The starting design was a 94-residue helical minibinder, modelled against the copper chaperone PCu(A)C from Phyllobacteriaceae, with three helices meeting a patch of strands and loops.

Target sequence: MKTRSIAFVTVVASVVATSALSHDFQGGSIGIIHPWSRATPPGAPVAGGYLKIENAGAEPDRLVSVTSEIAASTELHESVVKDGVASMRPAEGPLEVPAGQTVEVGAGNHIMFLKPVRTLKTGEEFKATLVFEKAGPIEVVFVV

Starting binder sequence: DEELRREIREAERMTREALEERKELAEELERLAKTPEEKEEVAEIKELHRRMVAQGRKLARERNKSGLVEQFLGLYFAVEHSIDEIRELIAEAQ

The two are predicted to dock like this:
């Protein structure tokens, strides 16, 4: 594959700058892509959090906790559908992010922001911190 | 307890609104389906929808308040995931 053109003598630098839009937030080898949430009705007992986690490193990492200004308590849950009956359960442990892979939060799992302190409206943002076992804390902004 | 009852009502409302959105998207996908394979996929989406609605109605009639918020939210998140899948199918059909 021919490297894409670069505004400077290094093509990689220009392509990397353009591609930086694919990682909204970074820490160590971990990139976070498109953190988002859905608008909630007033008094909603939960708000969901969705994103993708890319591990560009050579070793696996684990998302061990999430905190946010929007809620005092945050949990990771898995969804299960069996015979058309949906349920959810807490994730058994930290979310694994294998080396060189991208993991989607939203495909059978989700971050739960419990009893949010405000109603989430389309176009609003809120901050959260994702704590990884190896990469450490990464501050992100969720878009509603 | 009044706080628990409020949380149940709001979780039920979230679920009901998500189911209405899913229904509208399934109908949009149905209008776009052309091949027999695409029409079979729509039929499966509609069958799952009937089961999800039945689950929501069963939850709405249960008198066991313990765990009811969690059960509604389990259904809600499954519906939201399915909404995202249907939106991708609609985008591919256009």
């Amino acid at each position: 594959m021919k490297t894409r053109s670069i505004a400077f003598v290094t093509v990689v630098a220009s392509v990397v700058a353009t591609s930086a839009l694919s990682h909204d937030f970074q820490g160590g080898s971990i990139g976070i892509i498109h953190p988002w949430s859905r608008a909630t009705p007033p008094g909603a007992p939960v708000a969901g959090g969705y994103l993708k986690i890319e591990n560009a490193g050579a070793e696996p990492d684990r998302l061990v906790s999430v905190t946010s200004e929007i809620a005092a308590s945050t949990e990771l849950h898995e969804s299960v559908v069996k015979d058309g009956v949906a349920s959810m359960r807490p994730a058994e442990g930290p979310l694994e992010v294998p080396a060189g892979q991208t993991v989607e939060v939203g495909a059978g799992n989700h971050i739960m922001f419990l009893k949010p302190v405000r109603t989430l409206k389309t176009g609003e943002e809120f901050k959260a911190t994702l704590v990884f076992e190896k990469a450490g804390p990464i501050e992100v902004v969720f878009v509603v | 307890d009044e706080e628990l009852r409020r949380e149940i009502r709001e979780a039920e409302r979230m679920t009901r609104e998500a189911l209405e959105e899913r229904k509208e998207l399934a109908e949009e996908l149905e209008r776009l389906a052309k091949t027999p394979e695409e029409k079979e996929e729509v039929a499966e989406i509609k069958e799952l929808h009937r089961r999800m609605v039945a689950q929501g109605r069963k939850l709405a009639r249960e008198r066991n308040k313990s765990g009811l918020v969690e059960q509604f939210l389990g259904l809600y998140f499954a519906v939201e995931h399915s909404i995202d899948e249907i939106r991708e199918l609609i985008a591919e059909a256009q």

Helix 3 made most of the interface. Its L73 and F77 lay on a largely nonpolar surface that included target P45, V46, M88 and M112. Further along that helix, H81 hydrogen-bonded to the backbone of target G106, and E80 and D84 formed salt bridges with target R38. Helix 1 followed the target loop from P41 to P45, while binder E7 paired with target K115. Helix 2 met the target at G84 to A86, with a hydrogen bond from binder Q55 to the target A86 backbone. All structures and outcomes here were predictions, and none was tested by experiment.

Round 1 tried M52F. Assuming the binder acquired this substitution, the complex was predicted to be more stable. On helix 2, M52 had made no consistent contact, whereas the phenylalanine just reached target V81 and A86. A broad, rigid ring probably covered these small nonpolar side chains better than a flexible methionine, although the contact was light. This variant became the baseline, the design against which the next was compared.

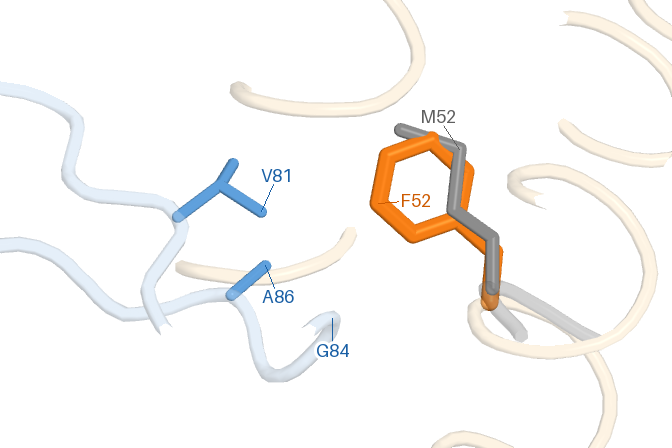
M52F beside target V81, G84 and A86, with the old side chain in gray, the new one in orange and target residues in blue. In every panel, a dashed line is a polar contact in that particular model; the text counts only contacts that most of the models share.

In round 2, E70W greatly weakened predicted binding. Binder E70, on helix 3, had only grazed target M88. The tryptophan lay against target H77, M88, M112 and L114, while binder L73 lost its contact with target M88. The indole may have crowded the neighbouring packing, so that touching more of the target did not mean fitting it better. The baseline was kept.

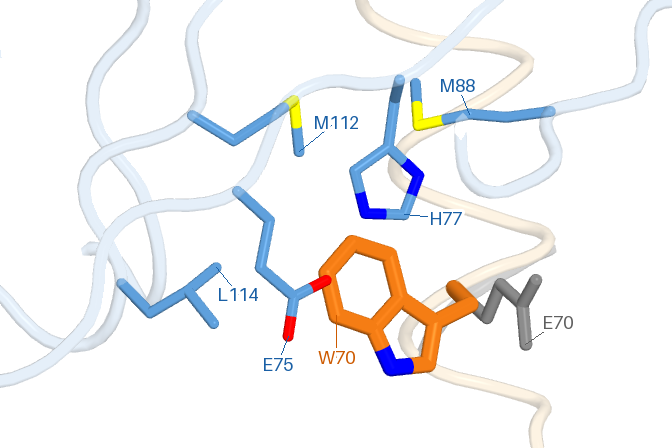
E70W among target H77, M88, M112 and L114.

Round 3 looked at R51K+G74A, and the predicted call was enhanced binding. Lysine at binder position 51 rested on target G84, as arginine had. On helix 3, G74 had skimmed target A86 to M88, and alanine now settled against target S87 and M88. Binder H81 gained packing with target G106, though binder L73 and F77 both lost target M88. The added methyl plausibly filled a small gap and steadied the helix, but neither substitution was tried alone. Both entered the baseline.

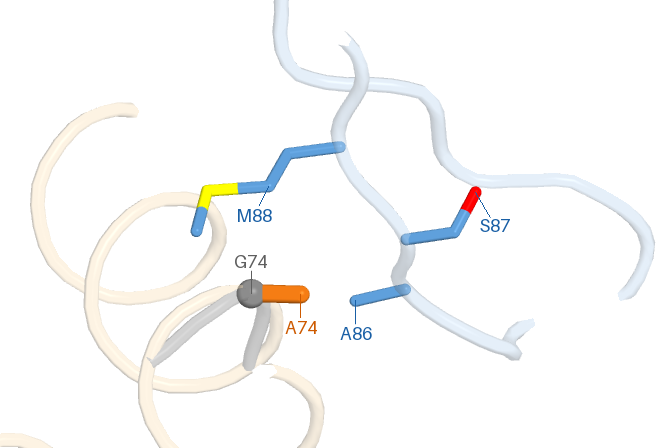
G74A near target A86, S87 and M88, with the old binder laid onto the new pose.

Following E10I+E70L in round 4, predicted affinity stayed about level with the baseline. On helix 1, E10 had touched only target G43, and isoleucine extended this to target A44 and P45. Binder L70 sat at the fringe of target M88 and M112. Elsewhere, binder F77 regained target M88, and target P45 gained contact with binder E7 but lost binder L73. These shifts may have cancelled or simply mattered little. Neither substitution was retained.

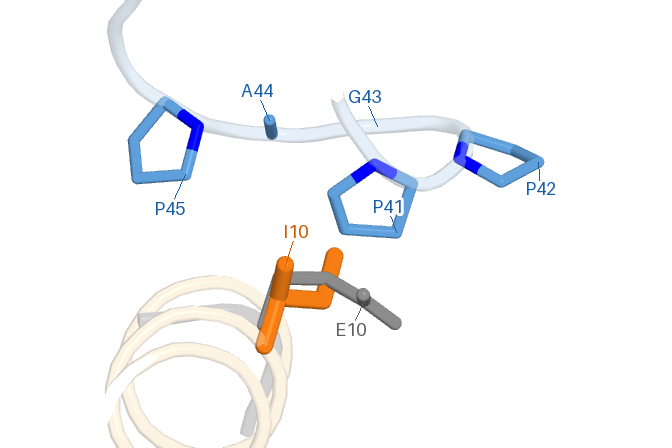
E10I along the target loop from P41 to P45.

The L32M+K34Y variant was compared with the baseline in round 5, and its computed binding was judged roughly equivalent. Binder position 32 in helix 1 and position 34 in the following loop had no lasting target contact before or after, which fitted the neutral result. Binder H81 lost its packing with target G106 at no evident cost. The baseline stood.

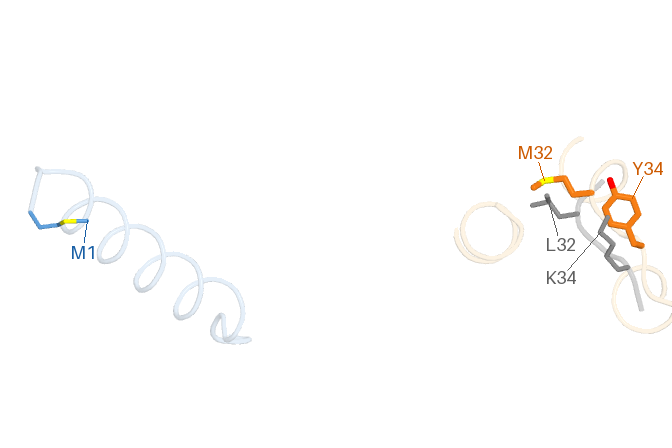
L32M+K34Y, with target M1 drawn.

Round 6 brought R13P+F77W. With the binder carrying this pair, the complex was expected to be far less stable. Binder R13 had brushed target P41, and binder F77 had been seated against target V46, G48, H110 and M112. The variant could not be placed reliably on the target, leaving no new contacts to interpret. Proline could have disrupted helix 1, and tryptophan could have been too large for the phenylalanine's site. The pair was dropped.

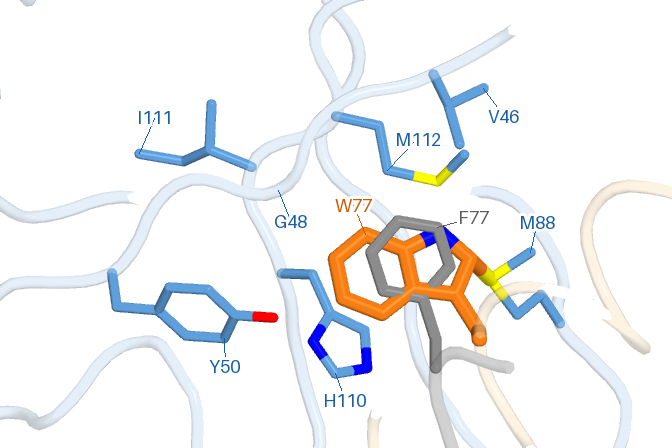
F77W with target V46, G48, H110 and M112.

In round 7, R13K+F52M weakened modelled binding. Lysine at binder position 13 gave up a faint contact with target P41. Binder F52 lay against target V81 in the baseline, and the restored methionine managed only a glancing contact with target G84. A cost from R13K could not be excluded, but the result agreed with round 1, where position 52 had changed alone. The baseline kept R13 and F52.

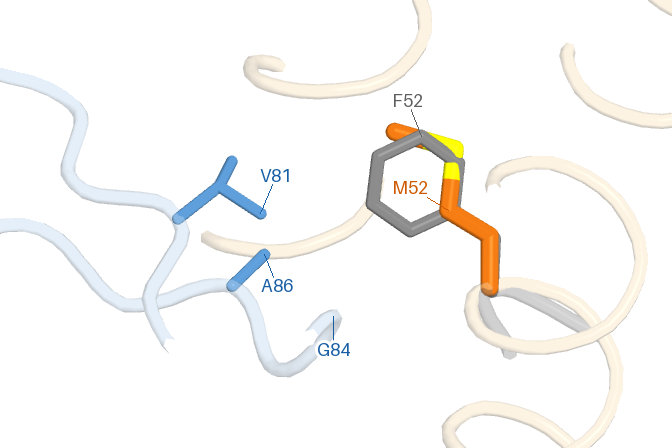
F52M near target V81, G84 and A86.

E80D+H81F was examined in round 8, and the prediction was reduced binding. Binder D80 preserved the salt bridge with target R38 and added a hydrogen bond to target Y50. Binder H81 had nestled against target G106 and G108 to H110, hydrogen-bonding to the G106 backbone and to H110. Phenylalanine touched only target G106 and A107, and its ring could form neither bond. Losing the histidine's polar contacts seemed the likelier cause, though the two changes were not separated. Neither was kept.

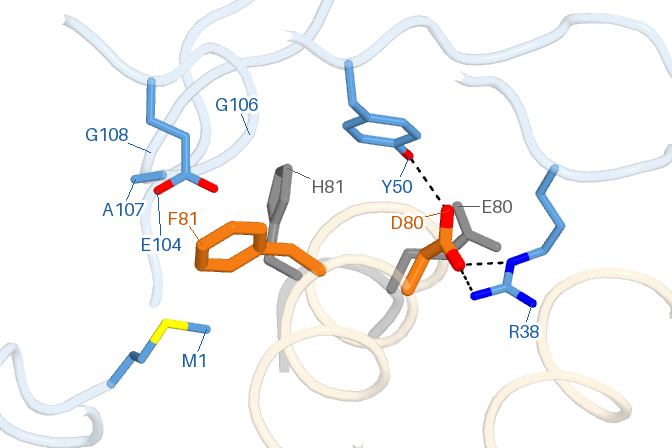
E80D+H81F with target R38, Y50, G106, A107 and G108.

After R6F in round 9, computed affinity was approximately maintained. Near the start of helix 1, the ring made fuller contact with target G43 than the arginine had. Binder E3 gained a salt bridge with target K115, while binder H81 lost packing with target G106. A loop glycine probably offered too little surface to reward an aromatic ring. The baseline was unchanged.

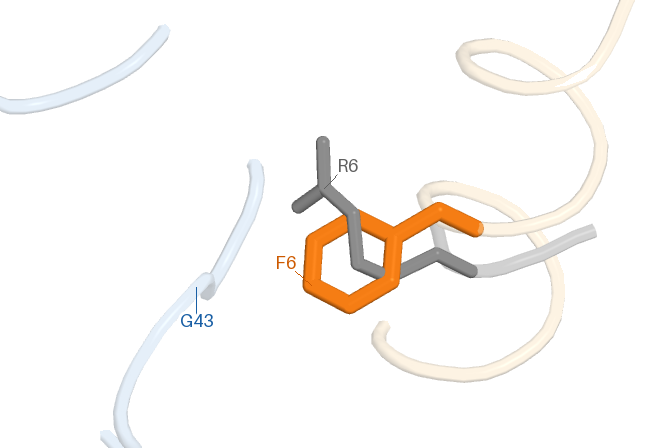
R6F beside target G43.

Round 10 set A74Q+R87S against the baseline, and its predicted binding was judged far worse. Binder Q74 still met target S87 and M88, but put a longer, polar side chain where a methyl had sufficed. Serine at binder position 87 made no contact and removed a positive charge near target R38, which would ordinarily ease repulsion. Crowding at position 74 was therefore the more plausible explanation. Both substitutions were discarded.

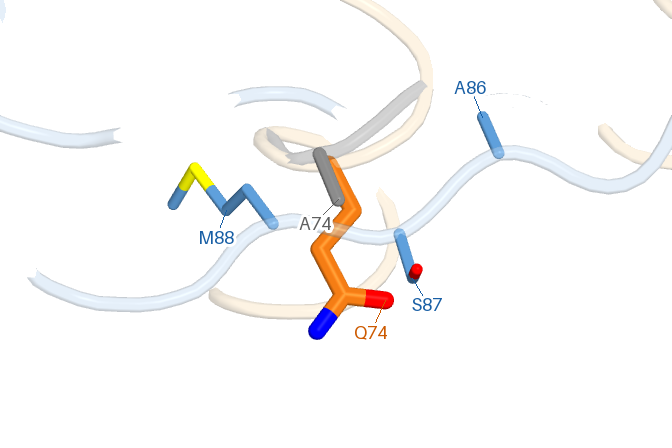
A74Q against target A86, S87 and M88.

Assuming the binder took on A74I+E92F, as in round 11, the modelled complex was much less stable. Binder position 92 stayed clear of the target with either side chain. Binder I74 spread onto target A86 as well as S87 and M88, while packing was lost between binder H81 and target G106, and between binder D84 and target W36. Together with round 10, this suggested that bulk at position 74 disturbed the seating of helix 3, whether polar or nonpolar. The baseline stood.

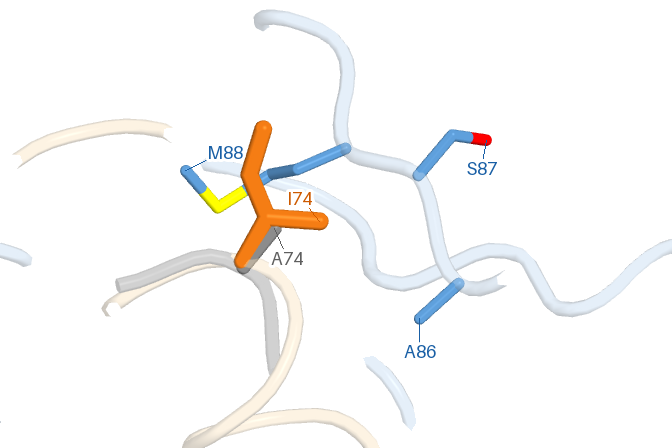
A74I against target A86, S87 and M88.

In round 12, E7D+F77I was predicted to weaken binding. Binder D7 held the salt bridge with target K115 and also touched target P45. Binder I77 retained target H110 but no longer reached target V46, G48 or M112, and binder H81 and D84 lost the same contacts as in round 11. A shorter, branched side chain apparently could not span the surface covered by the flat ring, although E7D might have contributed. The pair was set aside.

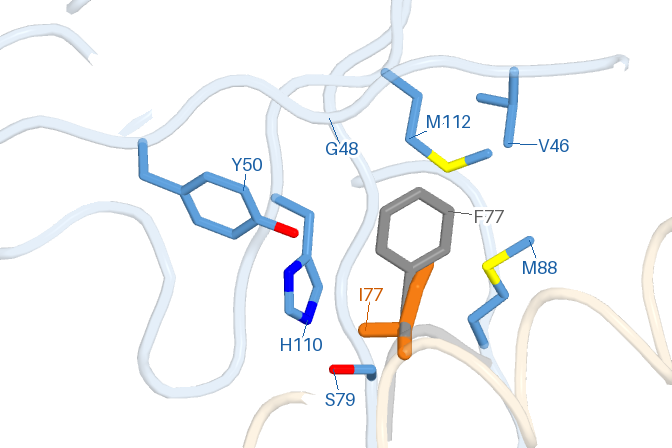
F77I with target V46, G48, H110 and M112.

Round 13 looked at E38V+F77Y, with a predicted call of reduced binding. Binder position 38, on helix 2, made no target contact in either form. Binder Y77 kept target H110 and M112 but lost target V46 and G48. Binder L73 and H81 lost packing with target P45 and G106 respectively, and new helix 1 contacts with target K115 and P45 did not compensate. The added hydroxyl may have displaced the ring from a snug, mostly nonpolar site. Nothing was carried forward.

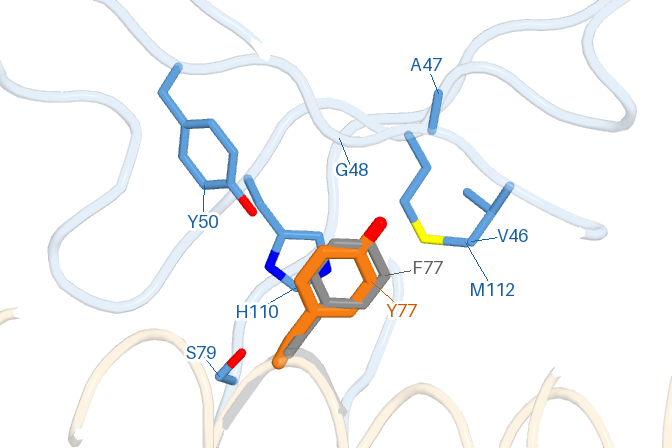
F77Y among target V46, G48, Y50, H110 and M112.

Following E10V+E80H in round 14, predicted affinity increased over the baseline. Binder V10 covered target G43, A44 and P45, a nonpolar stretch with no charge to pair with the former glutamate. Binder H80 replaced the salt bridge to target R38 with a hydrogen bond while staying against that side chain. Binder R87 was no longer close to the like charge of target R38, and binder D84 lost contact with target W36. Isoleucine had made the same loop contacts in round 4 without a net gain, so valine could not simply be given the credit. Both substitutions joined the baseline.

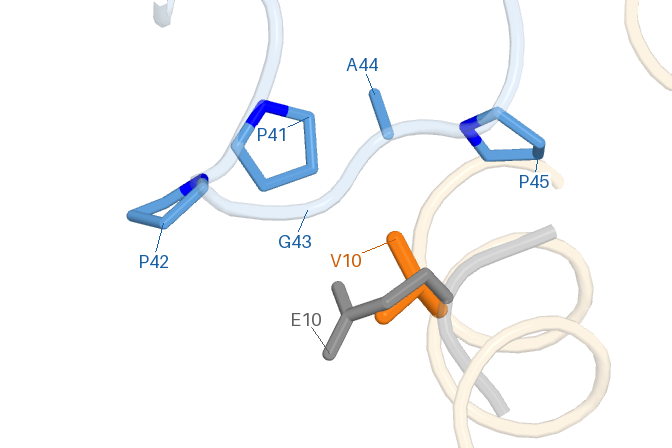
E10V along target P41, P42, G43, A44 and P45.

In round 15, L73M+D84A was weighed against the new baseline, and its computed binding was judged about equal. Methionine at binder position 73 covered target P45 and V46 just as leucine had. Alanine at binder position 84 gave up the salt bridge with target R38. That bridge may have been worth little, as is common for exposed charge pairs, or the methionine may have offset its loss. The baseline was retained.

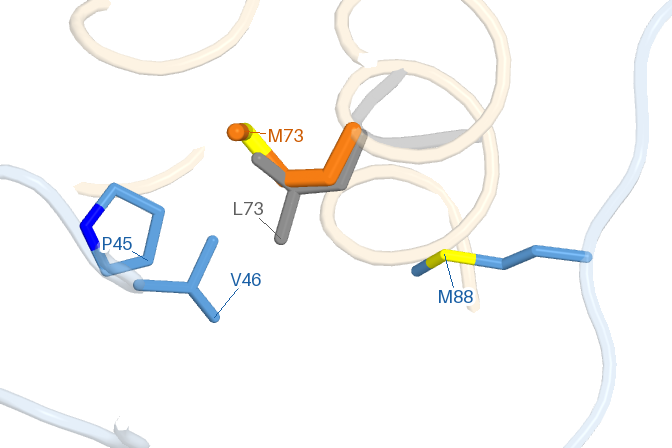
L73M beside target P45, V46 and M88.

With V10I+F77E in the binder for round 16, the complex was expected to be less stable. Binder I10 touched the same loop residues as valine. Binder E77 hydrogen-bonded to target Y50 and lay against it and target H110, but lost target V46, G48 and M112. Binder L73 left target P45, and binder H81 shifted its packing from target G106 and G108 to A107. The new hydrogen bond probably could not repay the lost ring packing and the cost of partly burying a charge. Neither substitution was adopted.

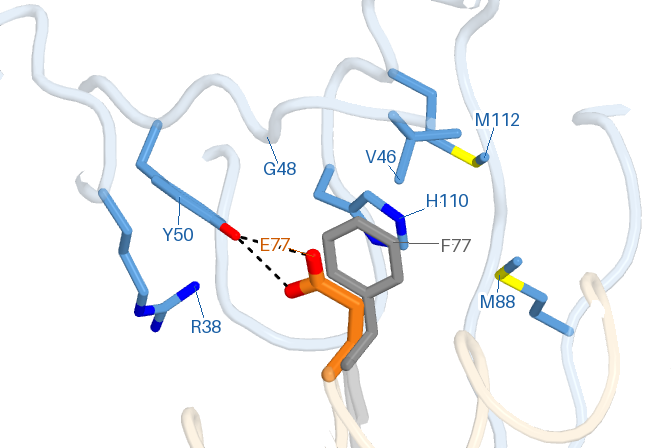
F77E with target V46, G48, Y50, H110 and M112.

In round 17, A74P+F77Y sharply weakened predicted binding. Binder Y77 again lost target V46 and G48, and binder L73 and H81 shifted as in round 16. Binder P74 touched target A86, S87 and M88, but proline lacks the backbone NH needed within a helix. The drop was larger than with the tyrosine-bearing variant of round 13, suggesting an added penalty from distorting helix 3. The baseline stayed as it was.

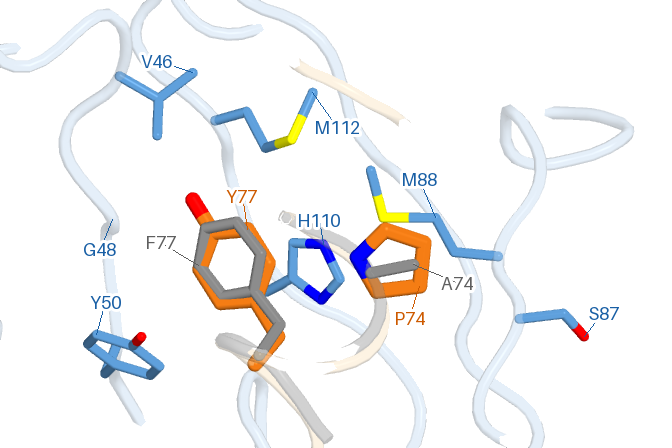
A74P+F77Y with target V46, G48, S87, M88, H110 and M112.

The best design overall was the round 14 variant, carrying E10V+R51K+M52F+G74A+E80H. Its predicted binding was far better than that of the start, and its interface was modelled with confidence.

Final binder sequence: DEELRREIRVAERMTREALEERKELAEELERLAKTPEEKEEVAEIKELHRKFVAQGRKLARERNKSGLVEQFLALYFAVHHSIDEIRELIAEAQ

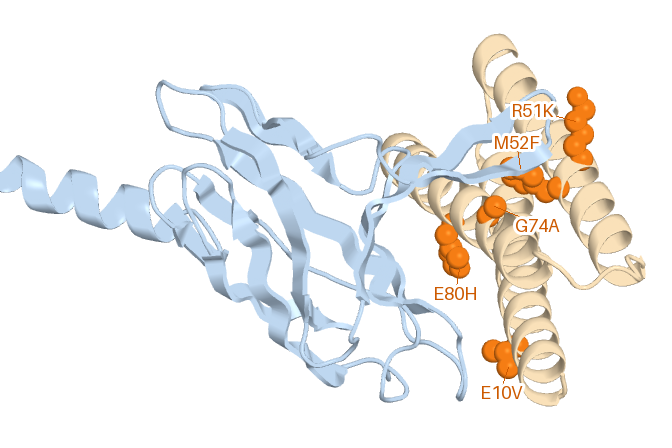
The whole final complex, with the target in pale blue, the binder in pale orange and side chains that differ from the start as orange spheres.

The predictions favored an interface built around a closely seated helix 3. Binder position 77 did best as phenylalanine, spanning target V46, G48, H110 and M112, and position 74 as alanine, a small side chain against target S87 and M88. Histidine at binder position 81 supplied hydrogen bonds to target G106 and H110. Binder position 73 accepted leucine or methionine over target P45 and V46. Target R38 was met by binder H80 and D84, though neither starting salt bridge appeared individually essential. On the flanking helices, the favored arrangement placed aromatic F52 against target V81 and small, nonpolar V10 on target G43 to P45. It also kept binder E7 paired with target K115, binder K51 on target G84, and the never-varied binder M14 and Q55 against target P41 and A86 respectively.

The predictions went against variants with a larger side chain at binder position 74, tryptophan at 70, phenylalanine at 81, proline within a helix, or any of the tested replacements for F77. Substitutions away from the interface brought no evident gain. Only M52F and E70W among these preferences were tested alone, so the rest were inferred from paired substitutions and their modelled contacts.